Side-chain substitutions in a minibinder for a bacterial recombinase family protein

The target was a bacterial recombinase family protein, or possibly one domain of it.

Target sequence: MLKYFIYCRKSTEEEERQILSIEAQLTELREYANREGLLIINEFTESKTAKEPGRPVFNQMVSEIEQGSAQDILAWNPDRLVRNSVDGGKIIYLVATGKIQSLKFPTLSK

Starting binder sequence: GDDDDDDRFDRLFLKFARKFFEFMHQFQEVRRARDDDDDLEEEIRELMEEFMEFFDEYFEEFGGNEEFYRFFRRFFRRFLRNFS

Computed backbone of the complex, before any changes:
């Protein structure tokens, strides 16, 4: 059975109503995981605070994937998972080396 | 916006990465929808063709970087082995 991490993110720059709050993302992702029978190992939430550099929660999640704690990521959409080329490359590399087996985004499941 | 090559590379690679993530999602949905083996292979082929068309456009826009093309070709071979 594949083991999933949930990842949610919202920054202060994303004040538009079209971007779900962290709590709303968690609710939707948990319901999706239950419907699809996905095993959720942990939930990672990252909200941008006072211009803090980097993405410490994202980096912690990646580190745990590298250690084999989970092999799969569930996020609301690709935009919630990565916002720059460096993080995008990290995820692609993990897929290429077999550390990530699947990526799921409920907004892409019509 | 900055006009240097790093900024343009970052925007293009981010676009590529997000398209790749969409491919990964659709690939898993096709694998889970197991009506029969023939439908599965046909749907996977269609997804691969769509992604390769995007990749060809990206490669042309990126300036024809042959090292990146070879890297990605090797990546796809490894990807298929890891999920087969």
């Amino acid at each position: 059975m594949l083991k999933y991490f949930i990842y949610c993110r919202k920054s202060t720059e994303e004040e538009e109503r079209q971007i779900l709050s962290i709590e709303a993302q968690l609710t939707e992702l948990r319901e999706y995981a239950n419907r699809e029978g996905l095993l959720i190992i942990n939930e990672f939430t990252e909200s941008k605070t006072a211009k803090e550099p980097g993405r410490p929660v994202f980096n912690q999640m990646v580190s745990e994937i590298e250690q084999g704690s989970a092999q799969d990521i569930l996020a609301w959409n690709p935009d919630r998972l990565v916002r720059n080329s460096v993080d995008g490359g990290k995820i692609i590399y993990l897929v290429a080396t077999g550390k990530i087996q699947s990526l799921k985004f409920p907004t892409l499941s019509k | 916006g900055d006009d240097d090559d790093d900024d343009r590379f970052d925007r293009l690679f981010l676009k590529f990465a997000r398209k790749f993530f969409e491919f990964m999602h659709q690939f898993q949905e096709v694998r889970r929808a197991r009506d029969d083996d023939d439908d599965l292979e046909e749907e996977i082929r269609e997804l691969m063709e769509e992604f390769m068309e995007f990749f060809d456009e990206y490669f042309e826009e990126f300036g024809g970087n042959e090292e990146f093309y070879r890297f990605f070709r090797r990546f796809f071979r490894r990807f298929l082995r890891n999920f087969s």

All structures and binding outcomes here came from computational predictions of the complex, and none was measured.

The first variant, F21→Q + Q28→K, was predicted to be strongly unfavorable for binding. In the starting design, F21 on the binder's first helix sat among target P78, L81, V82, I91, L103 and F105, while binder Q28 hydrogen-bonded to the backbone of target Q101. The variant could not be placed reliably on the target. A polar amide in such a hydrophobic pocket was a plausible cause, although Q28→K may have contributed.

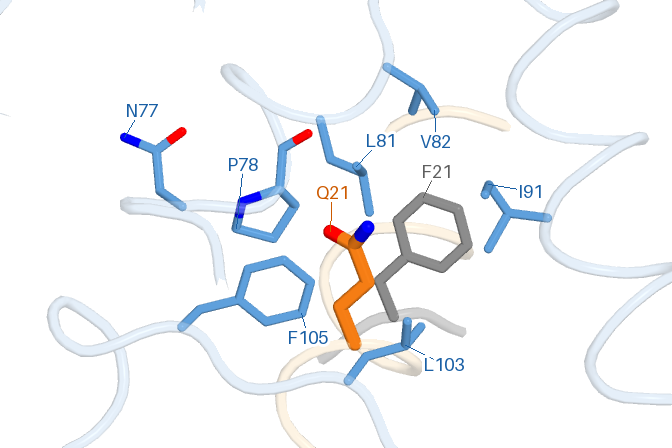
F21→Q overlaid on the earlier pose near target P78, V82, I91 and F105, with the old side chain gray, the new one orange and target residues blue. In every panel, a dashed line is a polar contact in that particular model; the discussion ignores those that don't recur across predictions.

D10→V + R78→F was likely to be very detrimental to binding relative to the running best, still the starting design. Binder D10 had hydrogen-bonded to target S85, which a valine side chain cannot do. R78, on the binder's third helix, had only grazed target A96. No dependable binding arrangement emerged.

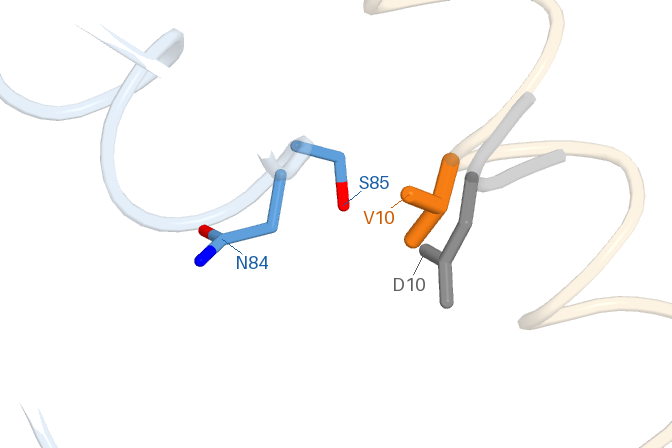
D10→V overlaid on the earlier pose beside target N84 and S85.

Predicted affinity following F21→T + E29→D + F79→Q + F83→A turned out much lower, with the binder's placement uncertain. Threonine offered the target's hydrophobic pocket a small, partly polar group. Aspartate shortened the side chain that had hydrogen-bonded to target S109, and the rings that had met target V95 and brushed Q101 were gone. Any of these changes could have mattered.

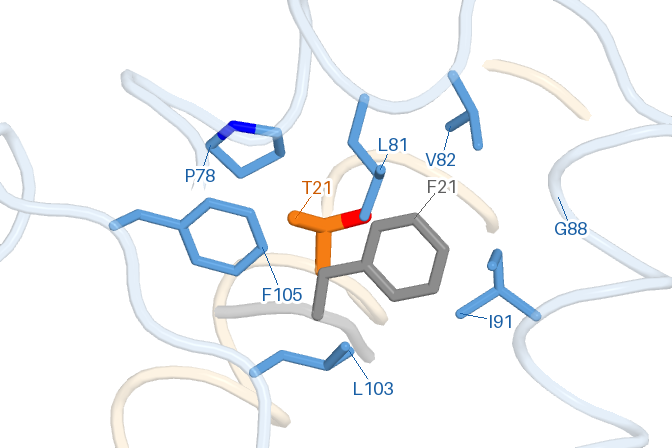
F21→T overlaid on the earlier pose among target L81, V82, I91 and F105.

Scoring R32→E + F83→N suggested better binding. Binder R32 had formed a salt bridge with target E36, but also lay near the positive target K104. Glutamate paired with K104 instead, plausibly turning a repulsion into an attraction. Binder N83 made no lasting contact, and binder H25 lost its hydrogen bond to target S109. Both substitutions were carried into the new running best.

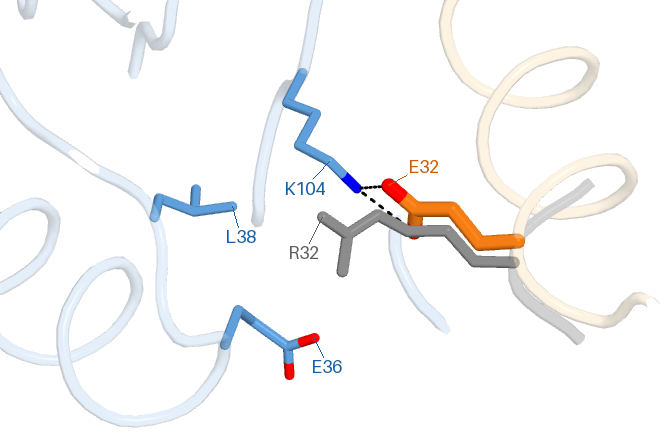
R32→E beside target E36 and K104.

H25→W + E29→Y was predicted to be highly unfavorable. Binder H25 had lain against target F105 and L108 and hydrogen-bonded to the F105 backbone, while binder E29 bonded to target S109. The model found no convincing pose with the larger aromatic side chains, perhaps because this edge of the site had little room for them.

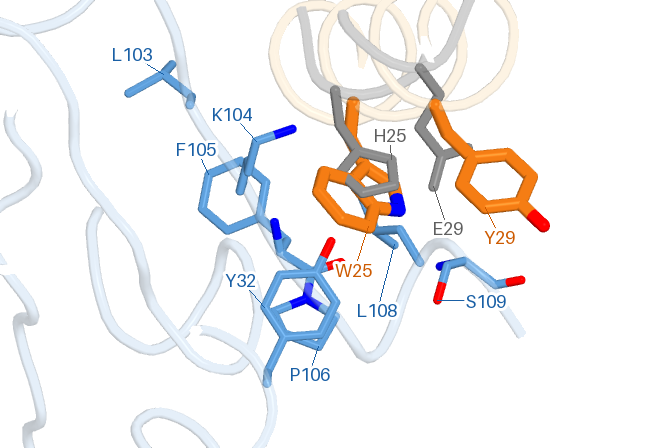
H25→W + E29→Y near target F105, L108 and S109.

Relative to the running best, A17→K + F20→L + F75→K was likely to harm binding severely. Binder A17 had rested against target G88, where the lack of a side chain allows a close approach. Binder F20 had covered target I92 and V95, and binder F75 had covered V95 and A96. The complex became uncertain, possibly because long, charged lysines suited these nonpolar surfaces poorly.

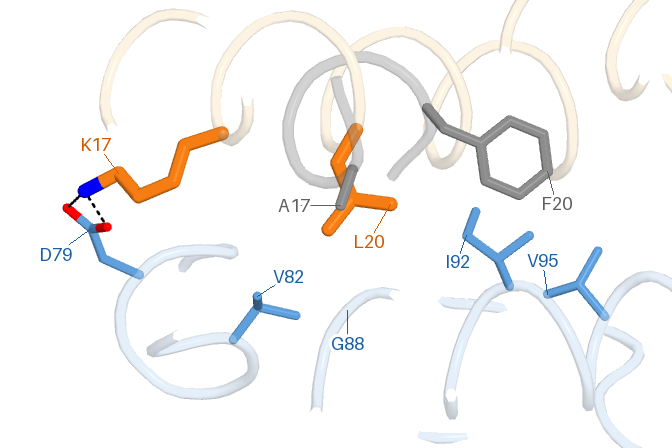
F20→L + A17→K near target G88, I92 and V95.

Modelled affinity following L14→H + F16→S turned out far lower. Binder L14 had leaned on the target loop at R83 and N84, and binder F16 on target I92. Both replacements were more polar and may have weakened this packing, but without a trustworthy pose their contacts could not be read.

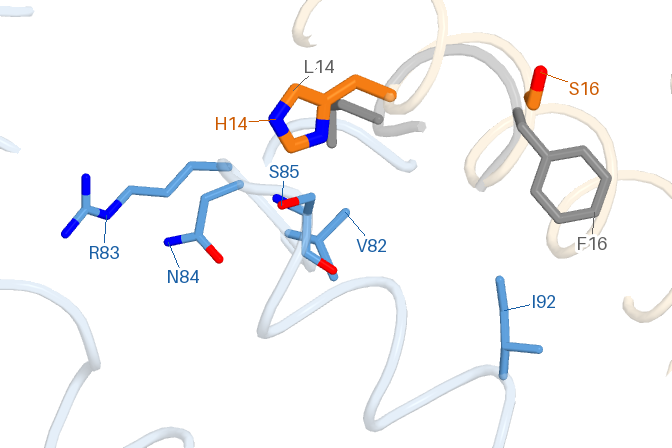
L14→H + F16→S overlaid on the earlier pose near target R83, N84 and I92.

Scoring R18→D + F75→H + R78→Y suggested poorer binding. Binder R18 had reached target P78 and D79 and hydrogen-bonded to the V82 backbone. The short aspartate kept none of this, and its charge was probably ill suited to the neighborhood of D79. Binder H75 retained target A96 but lost V95, and binder Y78 made no steady contact. New contacts elsewhere, including binder F71 against target Y93, evidently did not compensate.

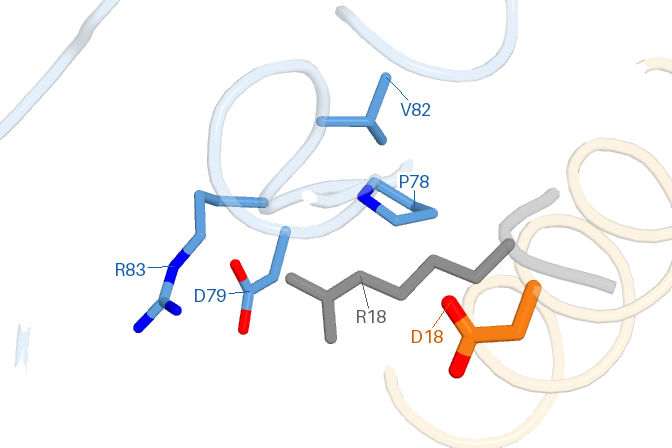
R18→D near target P78, D79, V82 and R83.

F13→L + L14→I + R18→K + F20→L was predicted to be unfavorable, though each substitution was conservative. Binder K18 formed a salt bridge with target D79 but gave up P78 and V82. Binder L13 traded target G89 and I92 for G88, binder I14 lost target R83, and binder L20 lost target V95. The salt bridge apparently could not make up for the thinner packing.

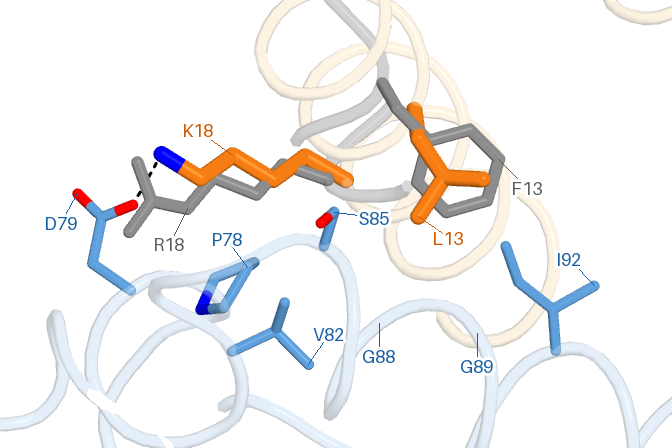
R18→K + F13→L near target D79, S85, G88 and I92.

L14→Y + F21→W was likely to be strongly detrimental compared with the running best, and it yielded no reliable complex. Tryptophan kept binder position 21 aromatic, but may have been too large for the pocket between target V82, I91 and F105. The bulkier tyrosine, at the position facing target R83 and N84, could equally have been responsible.

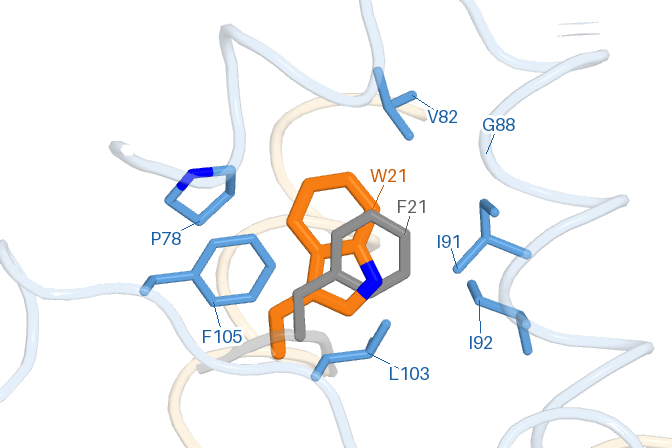
F21→W among target V82, I91, L103 and F105.

Predicted affinity following F21→M + N82→I turned out essentially unchanged. Binder M21 still reached target P78, V82, L103 and F105, though no longer L81 or I91. Binder position 82 made no lasting contact before or after, and binder R18 lost its hold on target P78, D79 and V82. A flexible hydrophobic side chain of similar size thus seemed acceptable in the pocket. The running best was kept.

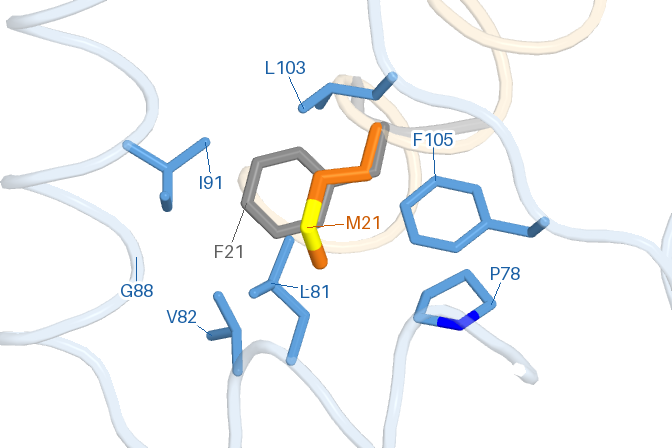
F21→M among target P78, V82, L103 and F105.

Scoring A17→Y + F20→V suggested much poorer binding, and the binder's position was unresolved. Tyrosine put a large ring where alanine had fitted against target G88, while valine shortened the side chain that had reached target I92 and V95. Crowding at one position and lost packing at the other were both reasonable explanations.

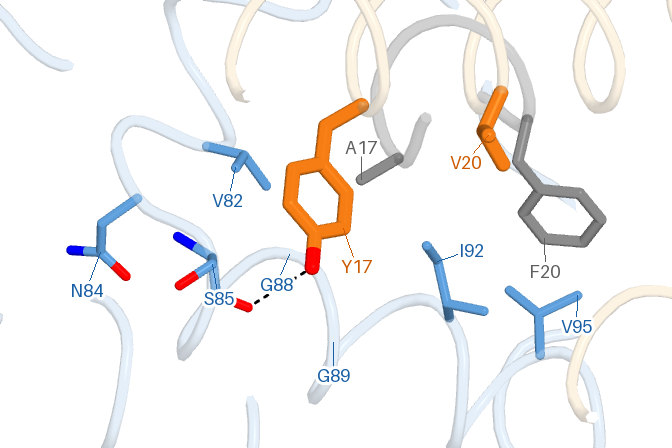
A17→Y + F20→V near target G88, I92 and V95.

D6→R + F75→A was predicted to be favorable. Binder position 6 stayed out of steady contact, and A75 still touched target V95 and A96, so the ring had not been needed to reach them. Binder F21 and F71 gained contact with target I92, and binder E29 bonded to the backbone of target K110, while several other contacts lapsed. A smaller nonpolar residue may have let the helices settle differently, although the charge reversal could also have helped. This variant became the running best.

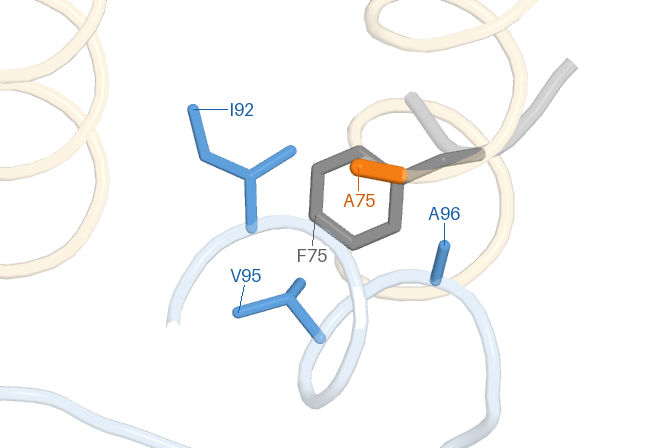
F75→A near target I92, V95 and A96, with the old binder overlaid on the new pose.

F13→V + R18→L + F71→L was likely to benefit binding relative to the running best. Binder R18 had been close to the like-charged target R83. Leucine removed that repulsion and lay against target P78 and V82, a nonpolar fit that neither aspartate nor lysine had offered. Binder V13 kept only target S85, and binder L71 kept target I92 and Y93. Binder A17 regained target G88, perhaps because trimming the rings allowed a closer approach. All three substitutions were carried forward, with their separate effects unknown.

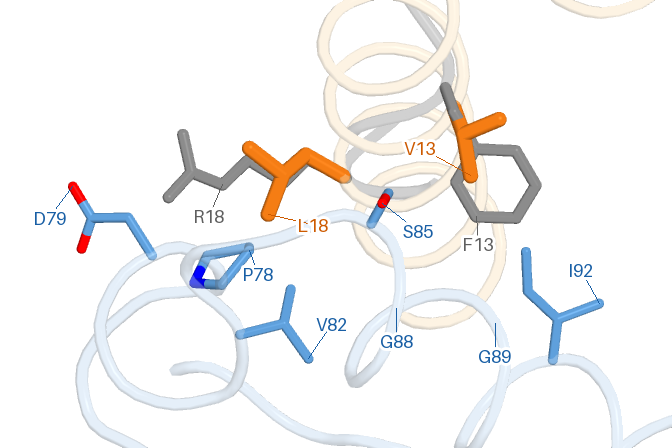
R18→L + F13→V near target P78, V82, S85 and I92.

Computed affinity following H25→W + R78→H turned out much lower. Binder W25 kept the hydrogen bond to the target F105 backbone and the packing against K104, F105 and L108, and binder H78 still touched target G98. However, binder positions 25 and 29 both lost their hydrogen bonds to target S109, and binder M24 lost target S102. These changes hardly explained so large a drop, but both variants containing W25 had fared badly, which cast suspicion on its bulk.

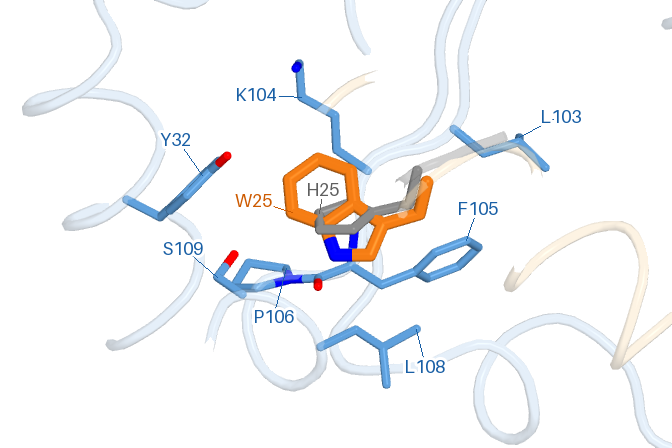
H25→W near target K104, F105, L108 and S109.

Scoring R34→L + F68→V + R78→K suggested roughly unchanged binding. Binder K78 touched target A96 as well as G98, and the binder's loop position 34 remained out of contact. Binder V68 lost target I92, but binder F20 and F72 picked it up. Gains and losses may have cancelled, and the substitutions were not kept.

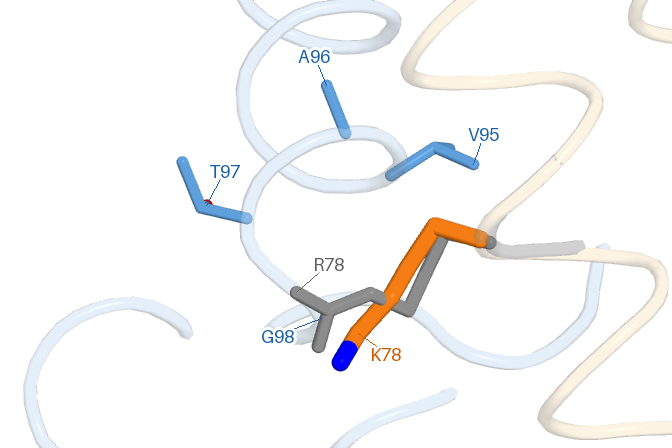
R78→K near target A96 and G98.

L40→G + F76→Y + R78→K + N82→I was predicted to be favorable. Binder K78 again reached target A96 and G98, and binder I82 rested against target Q101, which asparagine had only skimmed. Binder positions 40 and 76 made no steady target contact, so any effect there was presumably indirect. K78 and I82 had each appeared in a neutral variant, and neither could be credited alone. All four substitutions entered the running best.

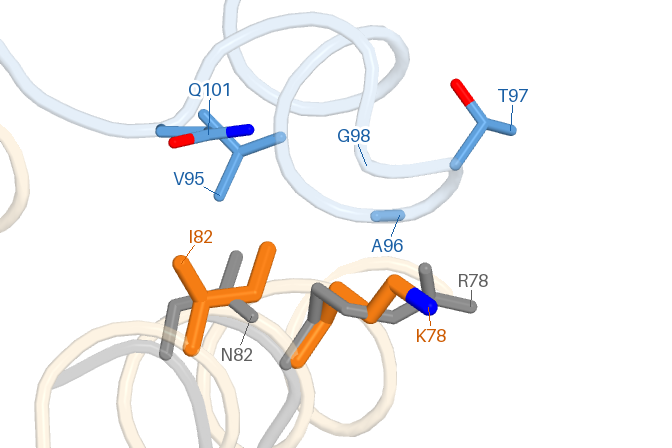
R78→K + N82→I near target A96, G98 and Q101.

Against the running best, D10→I + L14→K + F21→A was likely to be very damaging to binding, and no credible pose was found. Isoleucine could not hydrogen-bond to target S85, lysine brought a positive charge toward target R83, and alanine was probably too small to fill the hydrophobic pocket.

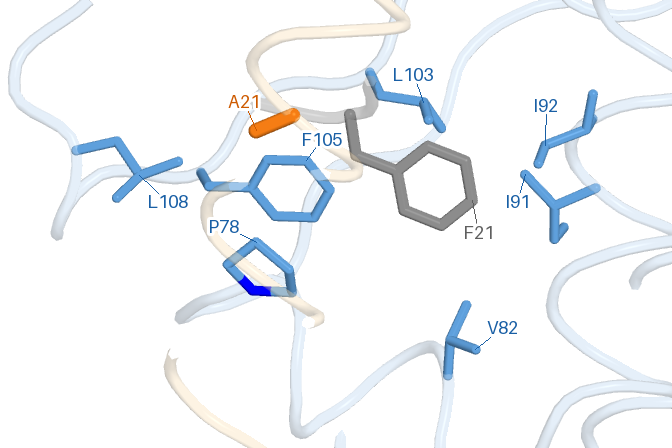
F21→A among target V82, I91, L103 and F105.

Predicted affinity following A17→L + R74→A turned out far lower. Binder L17 touched the same target residues as alanine, G88 and I92, but its neighbors suffered: binder D10 lost packing against target S85, F16 lost target I92, and F20 slid from target V95 to I92. Binder A74 barely reached target A96, on which arginine had rested. Leucine may have wedged the helix outward, consistent with the poor results for lysine and tyrosine there, though the loss of R74 could have contributed.

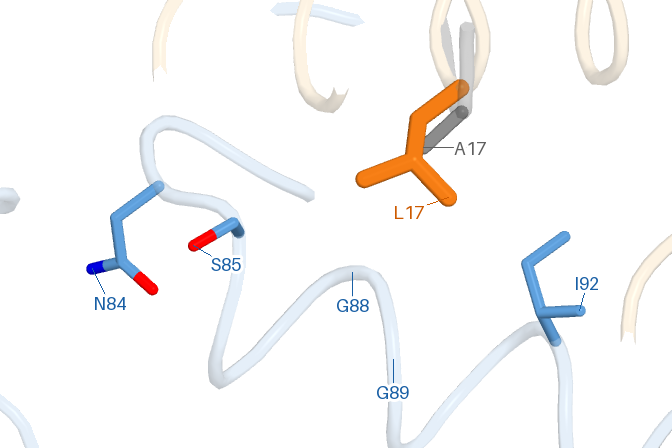
A17→L near target S85, G88 and I92.

The best design overall was therefore the one produced by L40→G + F76→Y + R78→K + N82→I, which also carried R32→E + F83→N, D6→R + F75→A and F13→V + R18→L + F71→L. It was predicted to bind far better than the starting design, with a confidently modelled interface.

Final binder sequence: GDDDDRDRFDRLVLKFALKFFEFMHQFQEVREARDDDDDGEEEIRELMEEFMEFFDEYFEEFGGNEEFYRLFRRAYRKFLRINS

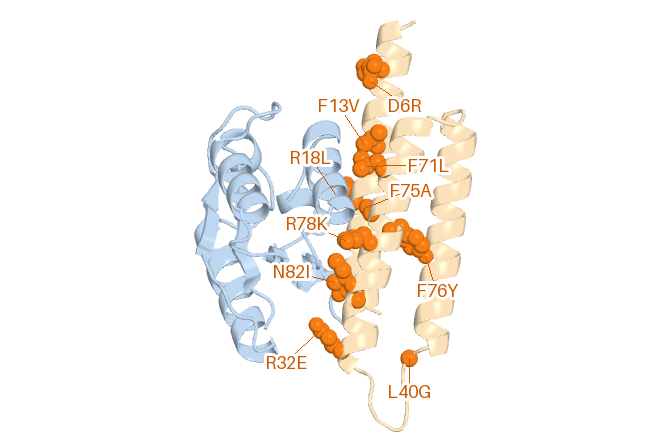
The final complex, with the target pale blue, the binder pale orange and side chains differing from the start shown as orange spheres.

Because substitutions always came in groups, the lessons for single positions remained inferences. The predictions favored a hydrophobic core on the binder's first helix: phenylalanine at 21, with methionine tolerated, in the pocket of target V82, I91, L103 and F105. Around it they favored alanine at 17 against target G88, leucines at 14 and 18 along the target's P78 to N84 stretch, and F16, F20 and M24 over target I92, V95 and L103. Smaller residues served at binder positions 13, 71 and 75, and binder K78 and I82 extended the contact to target G98 and Q101.

At the edges, the favored design paired binder D10 with target S85, H25 with the target F105 backbone, E29 with target S109, and E32 and E43 with target K104 and K110. The predictions argued against polar, very small or oversized residues at binder position 21, enlarging position 17, shrinking position 20, tryptophan at 25, and giving up the hydrogen bond at 10 or the leucine at 14. At position 18 they favored nonpolar packing over charge, even when that charge formed a salt bridge.